# Side-chain swaps in a nanobody against a Flavobacteriales sorting domain protein

The target was the secretion system C-terminal sorting domain-containing protein from a Flavobacteriales bacterium.

Target sequence: MIIQPTMLNTSSAIEIQIQENSGTMVIKYNPQTDRTIYDLCDLNGRVIQTGPIHQEETVLDISSLSARKYVMLIVDGDRVISQRVTLAA

Starting nanobody sequence: QVQLQESGGGLVQAGGSLRLSCATSTHISSFYAMAWFRQAPGKEREFVAVLWLDDGSTDYANSVKNRFTISRDNAKNTVYLQMNSLKPEDTAVYYCAALWVPVRSVRERYYTNWGQGTQVTVSS

Predicted structure:
């Protein structure tokens, strides 16, 4: 097994589904630790919404969020993963 | 695996200066940011300074602004912390850390690579 020091955290997939009719977002991510959290951030790094990830699917209420660009961060022990998220109007 | 190694710590009189170095085992441009944190005895680790590698800009904790300067030498894969006008309250273990994810944050939980730390002691 070759460890690639140039690999970025973008190699790990999270999947994010927006459910417009219900004003919800589903994070599909299989946590490897019992202390895994998500941070939904604006582009300046301000944490807008945060919560635990206990299982493969986590459902968030996003009905109060503005239509704009965000970054979803998953913090899972030593591992941090990012995914851009755009909420449309 | 990327390694970070701090050096340059030591004992210095109040009002003195030190320069810390953080050598990395990869090109600095691989990171989104490099930062310095510090931990005084009995206190939580706190942000000191950050160099944002996408645009070269810097930010500092209020307690060190105008006294500390973060900089880099790409040829040596090294980031520096120049510390001037040192005070006893600057006494701490200083850590360098790297951020891979593209978020402008100094929240330490997003920094996944850390050095072992270097002690700075400022005597009165």
């Amino acid at each position: 097994m070759i460890i690639q020091p140039t690999m970025l955290n973008t190699s790990s997939a999270i999947e994010i589904q927006i459910q417009e009719n219900s004003g919800t977002m589903v994070i599909k991510y299989n946590p490897q630790t019992d202390r895994t959290i998500y941070d939904l951030c604006d582009l300046n790094g301000r944490v807008i919404q945060t919560g635990p990830i206990h299982q493969e699917e986590t459902v968030l209420d996003i009905s109060s969020l503005s239509a704009r660009k965000y970054v979803m961060l998953i913090v899972d022990g030593d591992r941090v993963i990012s995914q851009r998220v755009t909420l449309a109007a | 695996q990327v390694q970070l190694q701090e050096s340059g710590g030591g004992l210095v009189q109040a009002g003195g200066s030190l320069r810390l170095s953080c050598a990395t085992s990869t090109h600095i441009s691989s990171f989104y940011a490099m930062a310095w944190f510090r931990q005084a005895p009995g206190k939580e680790r706190e942000f000191v300074a950050v160099l944002w590698l996408d645009d070269g800009s810097t930010d500092y904790a209020n307690s060190v602004k105008n006294r500390f300067t973060i900089s880099r030498d790409n040829a040596k894969n090294t980031v520096y912390l120049q510390m001037n006008s040192l005070k006893p309250e600057d006494t701490a273990v200083y850590y360098c850390a790297a951020l891979w994810v593209p978020v402008r944050s100094v929240r330490e939980r997003y920094y996944t690579n850390w050095g072992q730390g270097t002690q700075v002691t400022v005597s009165s």

Every structure and binding outcome described here was predicted by computation, and none was measured.

## CDR3 around target Asp39, Val47 and Val80

In step 1, introducing Arg109Lys into the nanobody's CDR3 loop (both chains numbered sequentially) was predicted to lower binding. Arginine had formed a salt bridge with target Asp39 while lying against target Ile37 and Val75. Lysine kept the bridge but lost that packing. The pose also shifted, bringing binder Val103 onto target Val71 and taking binder Arg107 off target Val47. Positive charge alone was apparently not enough, and the starting design remained the incumbent, the best so far and the basis for the next swap.

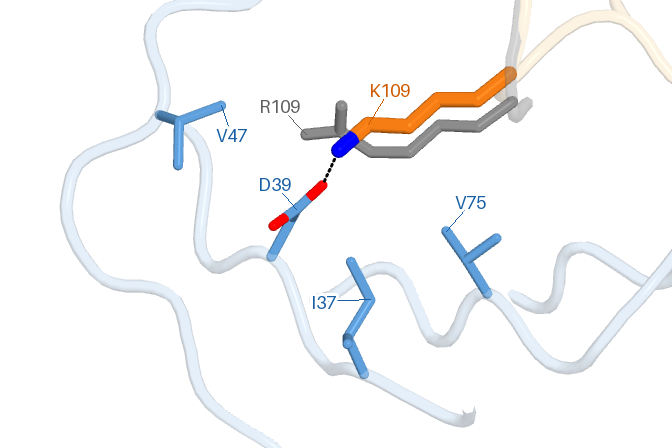
Arg109Lys, with the old side chain in gray, the new one in orange, and target Ile37, Asp39, Val47 and Val75 in blue. Dashes in these pictures mark polar contacts in a single prediction; the description keeps to bonds found in a majority of the models.

Given Arg107Leu in step 2, binding was expected to be essentially unaltered. Arginine had rested against target Val47, a loop residue that leucine only grazed. That contact therefore seemed to contribute little, and the incumbent was kept.

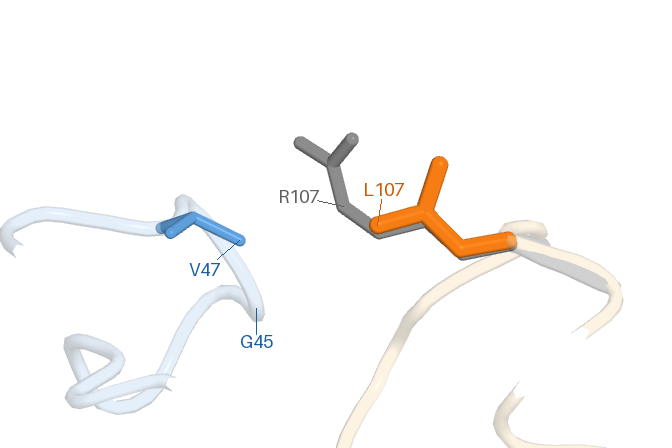
Arg107Leu beside target Gly45 and Val47.

For Thr112Phe, step 3, the forecast was much worse binding. Threonine had sat against target Val80, whereas the phenylalanine variant could not be placed reliably on the target. There may have been no room for an aromatic ring, and the swap was dropped.

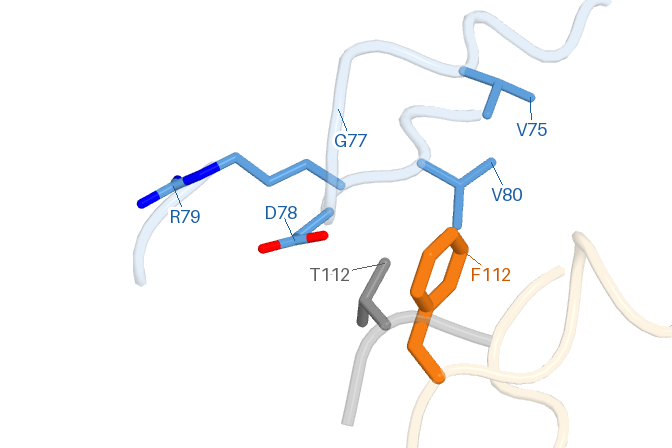
Thr112Phe near target Val75, Asp78 and Val80.

Introducing Tyr110Asn in step 4 was predicted to lower binding sharply. Tyrosine had hydrogen-bonded to target Asp39 and packed against target Asp39, Leu73 and Val75. With asparagine, no dependable pose emerged. Its amide can form hydrogen bonds, but probably lacked the reach and flat packing surface of a ring. The incumbent stood.

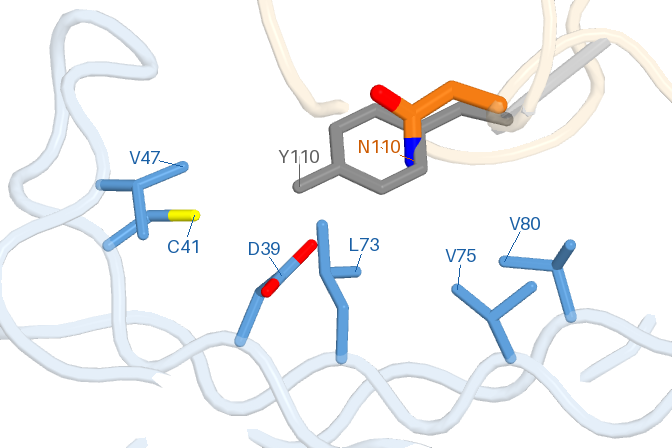
Tyr110Asn laid onto the earlier design's pose, with target Asp39, Leu73 and Val75.

Given Arg109Ile in step 5, the model expected greatly diminished binding. Where arginine had paired with target Asp39 and covered target Ile37 and Val75, isoleucine left the binding mode uncertain. A purely hydrocarbon side chain presumably offered nothing to the target's carboxylate, and arginine stayed.

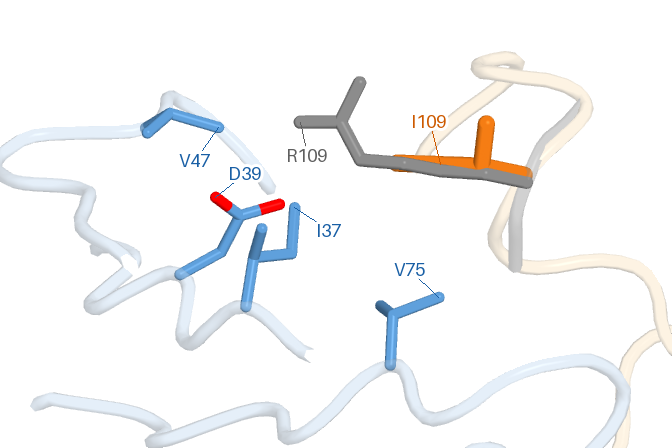
Arg109Ile among target Ile37, Asp39, Val47 and Val75.

The prediction for Tyr110His, step 6, was better binding. Histidine preserved the hydrogen bond to target Asp39 and the packing on target Asp39 and Leu73, giving up only target Val75. A compact polar ring may have fitted more comfortably beside the carboxylate, although the contacts alone did not explain the gain. This variant became the incumbent.

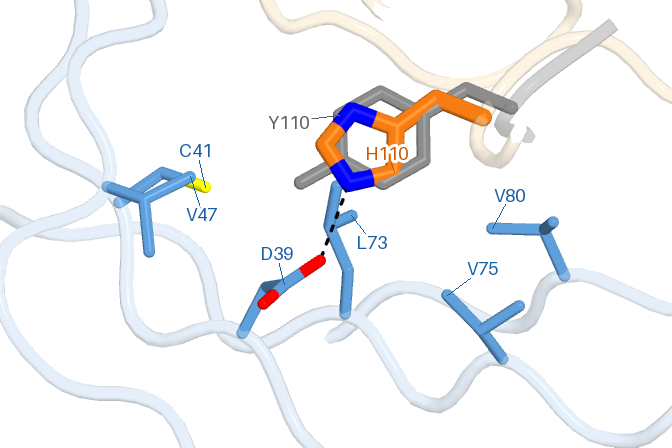
Tyr110His with target Asp39, Leu73 and Val75.

## The target loop around Leu43 and Asn44

Introducing Val103Leu in step 7 was predicted to leave binding intact. In the incumbent, valine touched target Cys41, Gly45, Val71 and Leu73. Leucine met the same residues and also reached target Leu43. Valine seemed already to cover this largely nonpolar patch adequately, and it was retained.

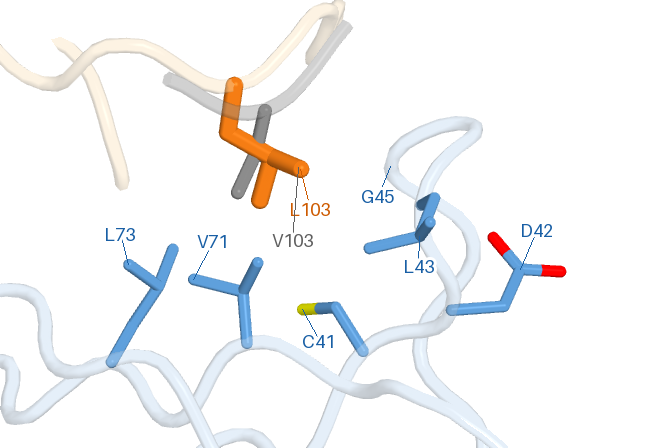
Val103Leu against target Cys41, Leu43, Gly45, Val71 and Leu73.

Given Arg104Lys in step 8, the model expected about the same binding. Both side chains leaned on target Asn44, although in the variant binder His110 no longer packed against target Asp39. One long, positively charged residue could apparently stand in for the other here. The incumbent did not change.

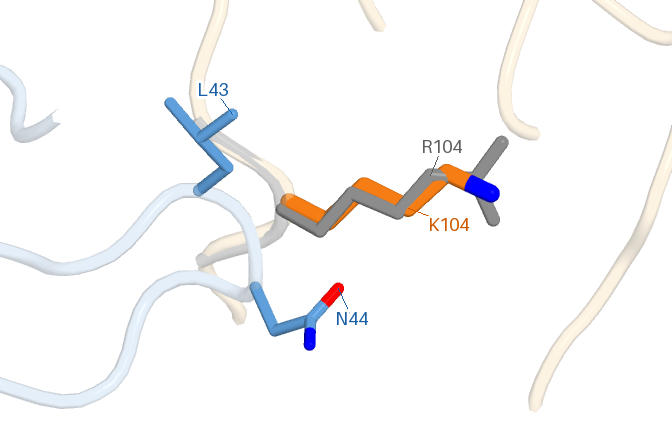
Arg104Lys next to target Leu43 and Asn44.

## The strand surface at target Ile37 and Asp39

For Arg109His, step 9, the forecast was worse binding. The incumbent's arginine packed on target Ile37 and formed the salt bridge with target Asp39. Histidine instead hydrogen-bonded to that aspartate and touched target Val75. A bond from a mostly neutral ring was probably an incomplete substitute for the charge pair, and the swap was set aside.

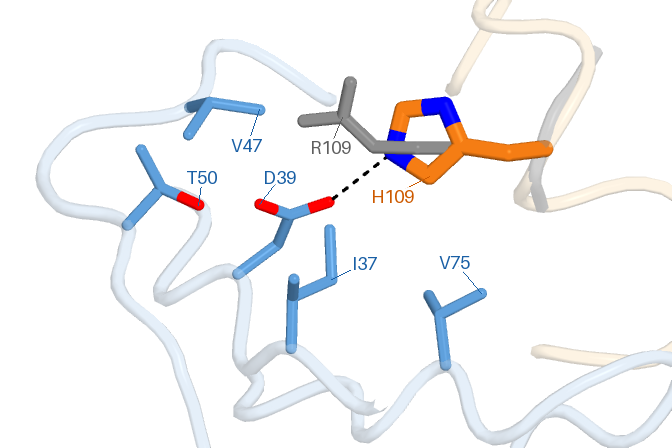
Arg109His with target Ile37, Asp39 and Val75.

Introducing Arg109Asn in step 10 was predicted to lower binding. The salt bridge and firm packing gave way to glancing contacts with target Ile37, Asp39, Val75 and Val80. Asparagine appeared too short to engage this surface, and it was not adopted.

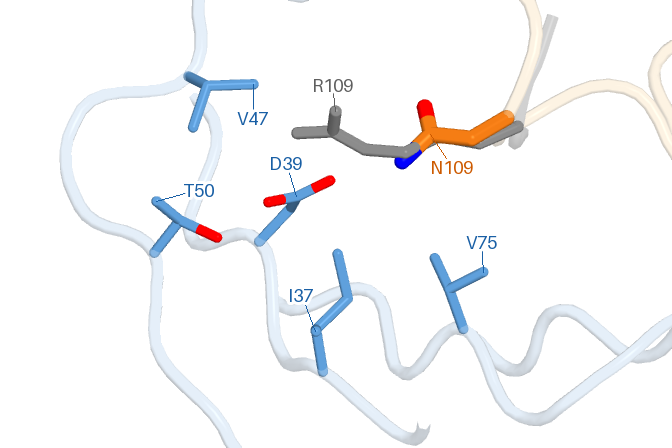
Arg109Asn with target Ile37, Asp39 and Val75.

Given Arg109Leu in step 11, binding was expected to be much diminished. Leucine lost the salt bridge and merely brushed target Ile37, Val75 and Val80. Binder Arg107 took over the pairing with target Asp39, but did not rescue the design. At position 109, both nonpolar replacements had now fared worse than lysine, histidine or asparagine. This suggested a need for polarity near the aspartate, best met by the incumbent's arginine, which combined charge, reach and packing.

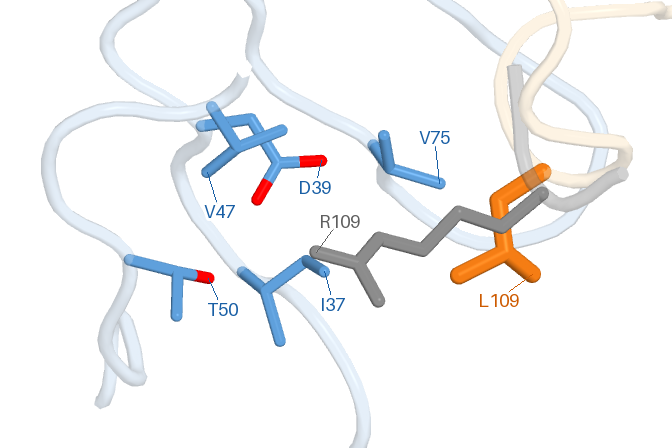
Arg109Leu with target Ile37, Asp39 and Val75.

## Target Leu73 and the neighboring loop

The prediction for Val101Ala, step 12, was better binding. Valine had pressed against target Leu73, Val80 and Ser82, while alanine only skimmed target Leu73 and Ser82. Nearby, however, binder Pro102 gained packing on target Arg84, and binder Arg104 formed a backbone-to-backbone hydrogen bond with target Leu43. Removing bulk may have let the adjoining stretch of CDR3 settle onto the target, so that a local loss bought a wider gain. The swap joined Tyr110His in the incumbent.

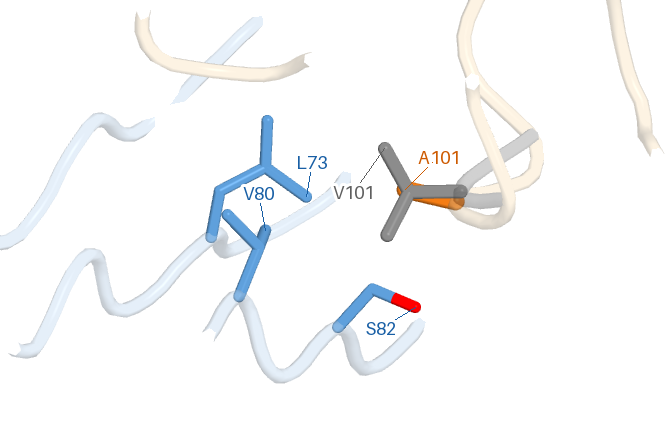
Val101Ala facing target Leu73, Val80 and Ser82.

Introducing Val103Ala in step 13 was predicted to lower binding. Valine had spanned target Val71 and Leu73, but alanine reached only the former. Binder Ala101 picked up contact with target Leu73 without making good the loss. Since leucine had been tolerated, position 103 seemed to need at least valine's hydrophobic bulk, and valine stayed.

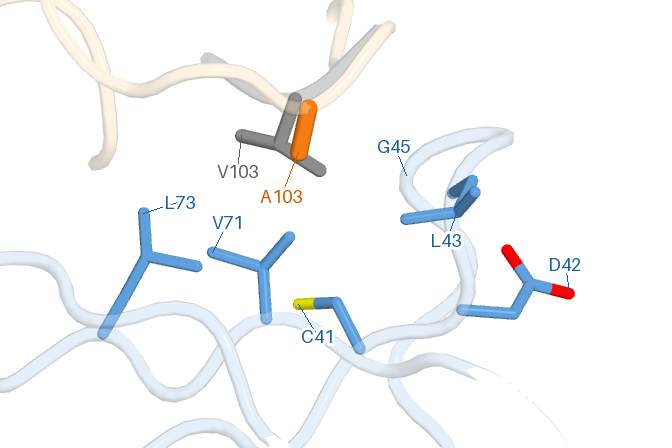
Val103Ala near target Cys41, Leu43, Val71 and Leu73.

Given Ser105Asp in step 14, the model expected far weaker binding. Serine had made only faint contact with target Gly45, yet the aspartate variant had no trustworthy pose. So slight a contact could not explain the result, though an added negative charge may have been unwelcome on a face bearing target Asp39 and Asp42. The swap was discarded.

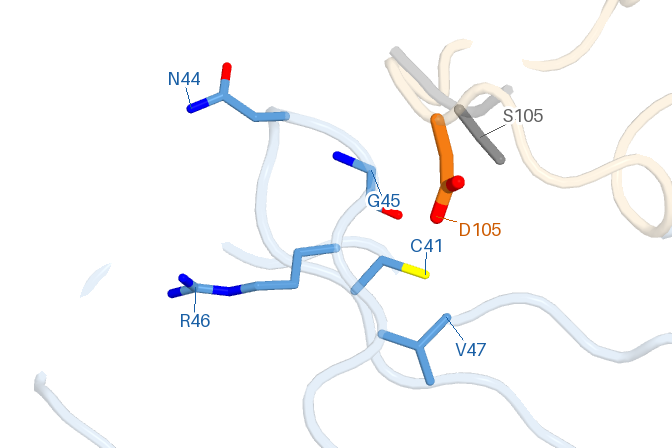
Ser105Asp laid onto the earlier design's pose, with target Asn44, Gly45, Arg46 and Val47.

## Target Val80 and the periphery

For Thr112Ala, step 15, the forecast was better binding. Alanine kept threonine's contact with target Val80, and binder Ala101 now packed against target Leu73. Together with the phenylalanine result, this suggested a tight space where a smaller side chain allowed a closer fit. The swap was carried forward alongside Val101Ala+Tyr110His.

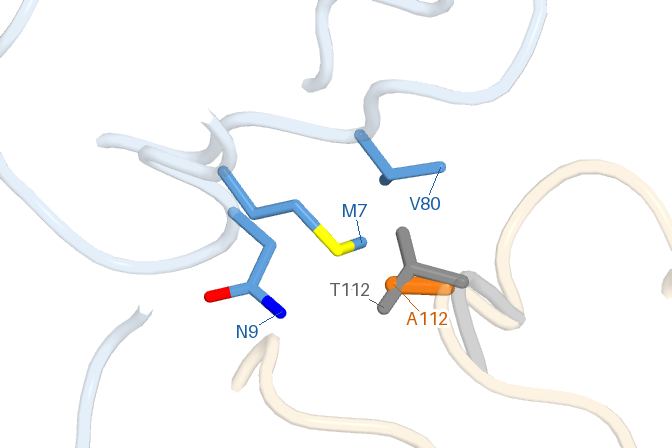
Thr112Ala, with the old binder laid onto the new pose, near target Met7, Asn9 and Val80.

Introducing Ser30Thr in step 16 was predicted to leave binding about where it was. Neither residue at this CDR1 position touched the target consistently, so the extra methyl group presumably had nothing to act on. The incumbent kept its serine.

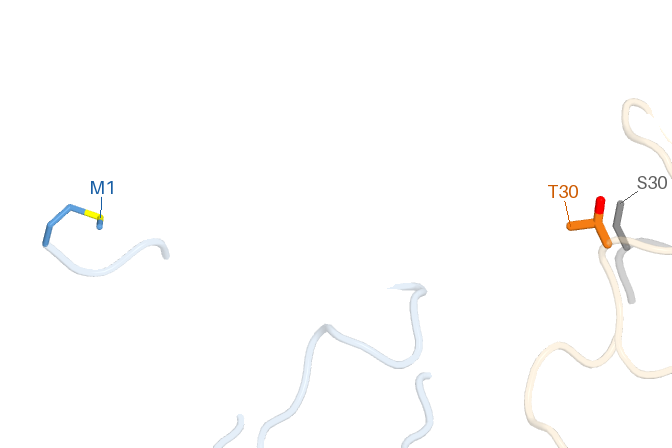
Ser30Thr shown with target Met1.

## CDR3 between target Ser82 and Asn44

Given Ala101Gln in step 17, the model expected greatly diminished binding. Glutamine retained alanine's contact with target Leu73, added packing on target Ser82 and hydrogen-bonded to the backbone of target Val80. Meanwhile, binder Pro102 came away from target Val71. As with valine, a larger residue at 101 seemed to make its own contacts at the expense of the loop's overall fit, and alanine was retained.

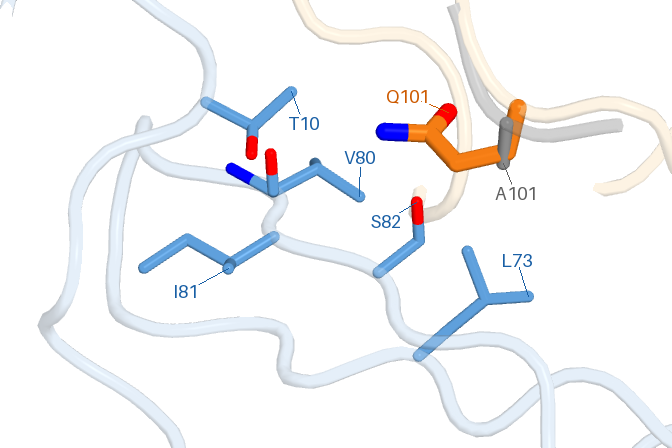
Ala101Gln with target Leu73, Val80 and Ser82.

The prediction for Arg104Gln, step 18, was much worse binding. Arginine had lain against target Asn44 while its backbone bonded to target Leu43, but the glutamine variant could not be positioned with any certainty. Glutamine has the same backbone groups, and lysine had been tolerated in an earlier incumbent, so the loss of positive charge or length was a plausible cause. No salt bridge was seen to support a role for charge. The incumbent stood.

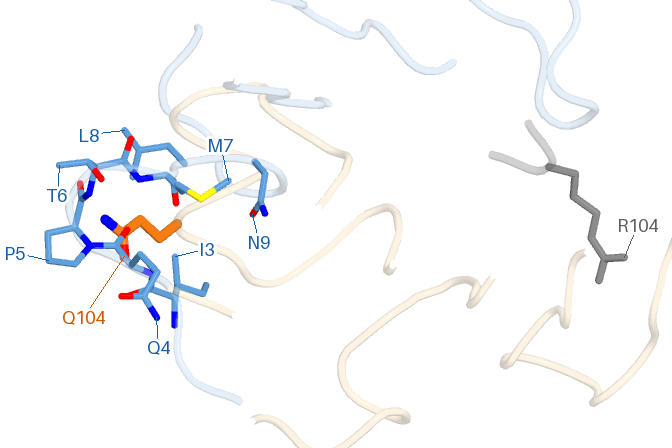
Arg104Gln laid onto the earlier design's pose, with target residues Ile3 through Asn9.

## The assembled interface

The best design overall was Val101Ala+Tyr110His+Thr112Ala. It was predicted to bind far better than the starting nanobody, and its interface was modelled with confidence.

Final nanobody sequence: QVQLQESGGGLVQAGGSLRLSCATSTHISSFYAMAWFRQAPGKEREFVAVLWLDDGSTDYANSVKNRFTISRDNAKNTVYLQMNSLKPEDTAVYYCAALWAPVRSVRERHYANWGQGTQVTVSS

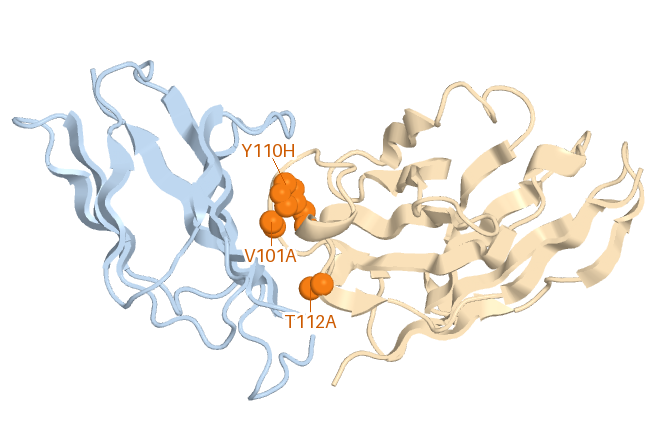
The whole final complex, with the target in pale blue, the binder in pale orange and the side chains that differ from the start as orange spheres.

The predictions favored a CDR3 that satisfied target Asp39 while covering the hydrophobic strand surface around it. Binder Arg109 supplied the salt bridge and packed on target Ile37 and Val75, and no replacement tried matched it. Binder position 110 did best with a hydrogen-bonding ring, histidine ahead of tyrosine. Position 103 called for a medium hydrophobic residue, valine or leucine, over target Val71 and Leu73. Position 104 suited a long, positive side chain beside target Asn44, and in the final design its backbone bonded to target Leu43.

Around these anchors, the predictions favored alanine at binder positions 101 and 112, against target Leu73 and Val80 respectively. Binder Trp100 and Pro102 also touched the target but were never varied, while the single swaps at 30 and 107 made little difference. The changes most strongly disfavored were bulk at 101 or 112, a nonpolar residue at 109, asparagine in place of the ring at 110, glutamine at 104 and aspartate at 105.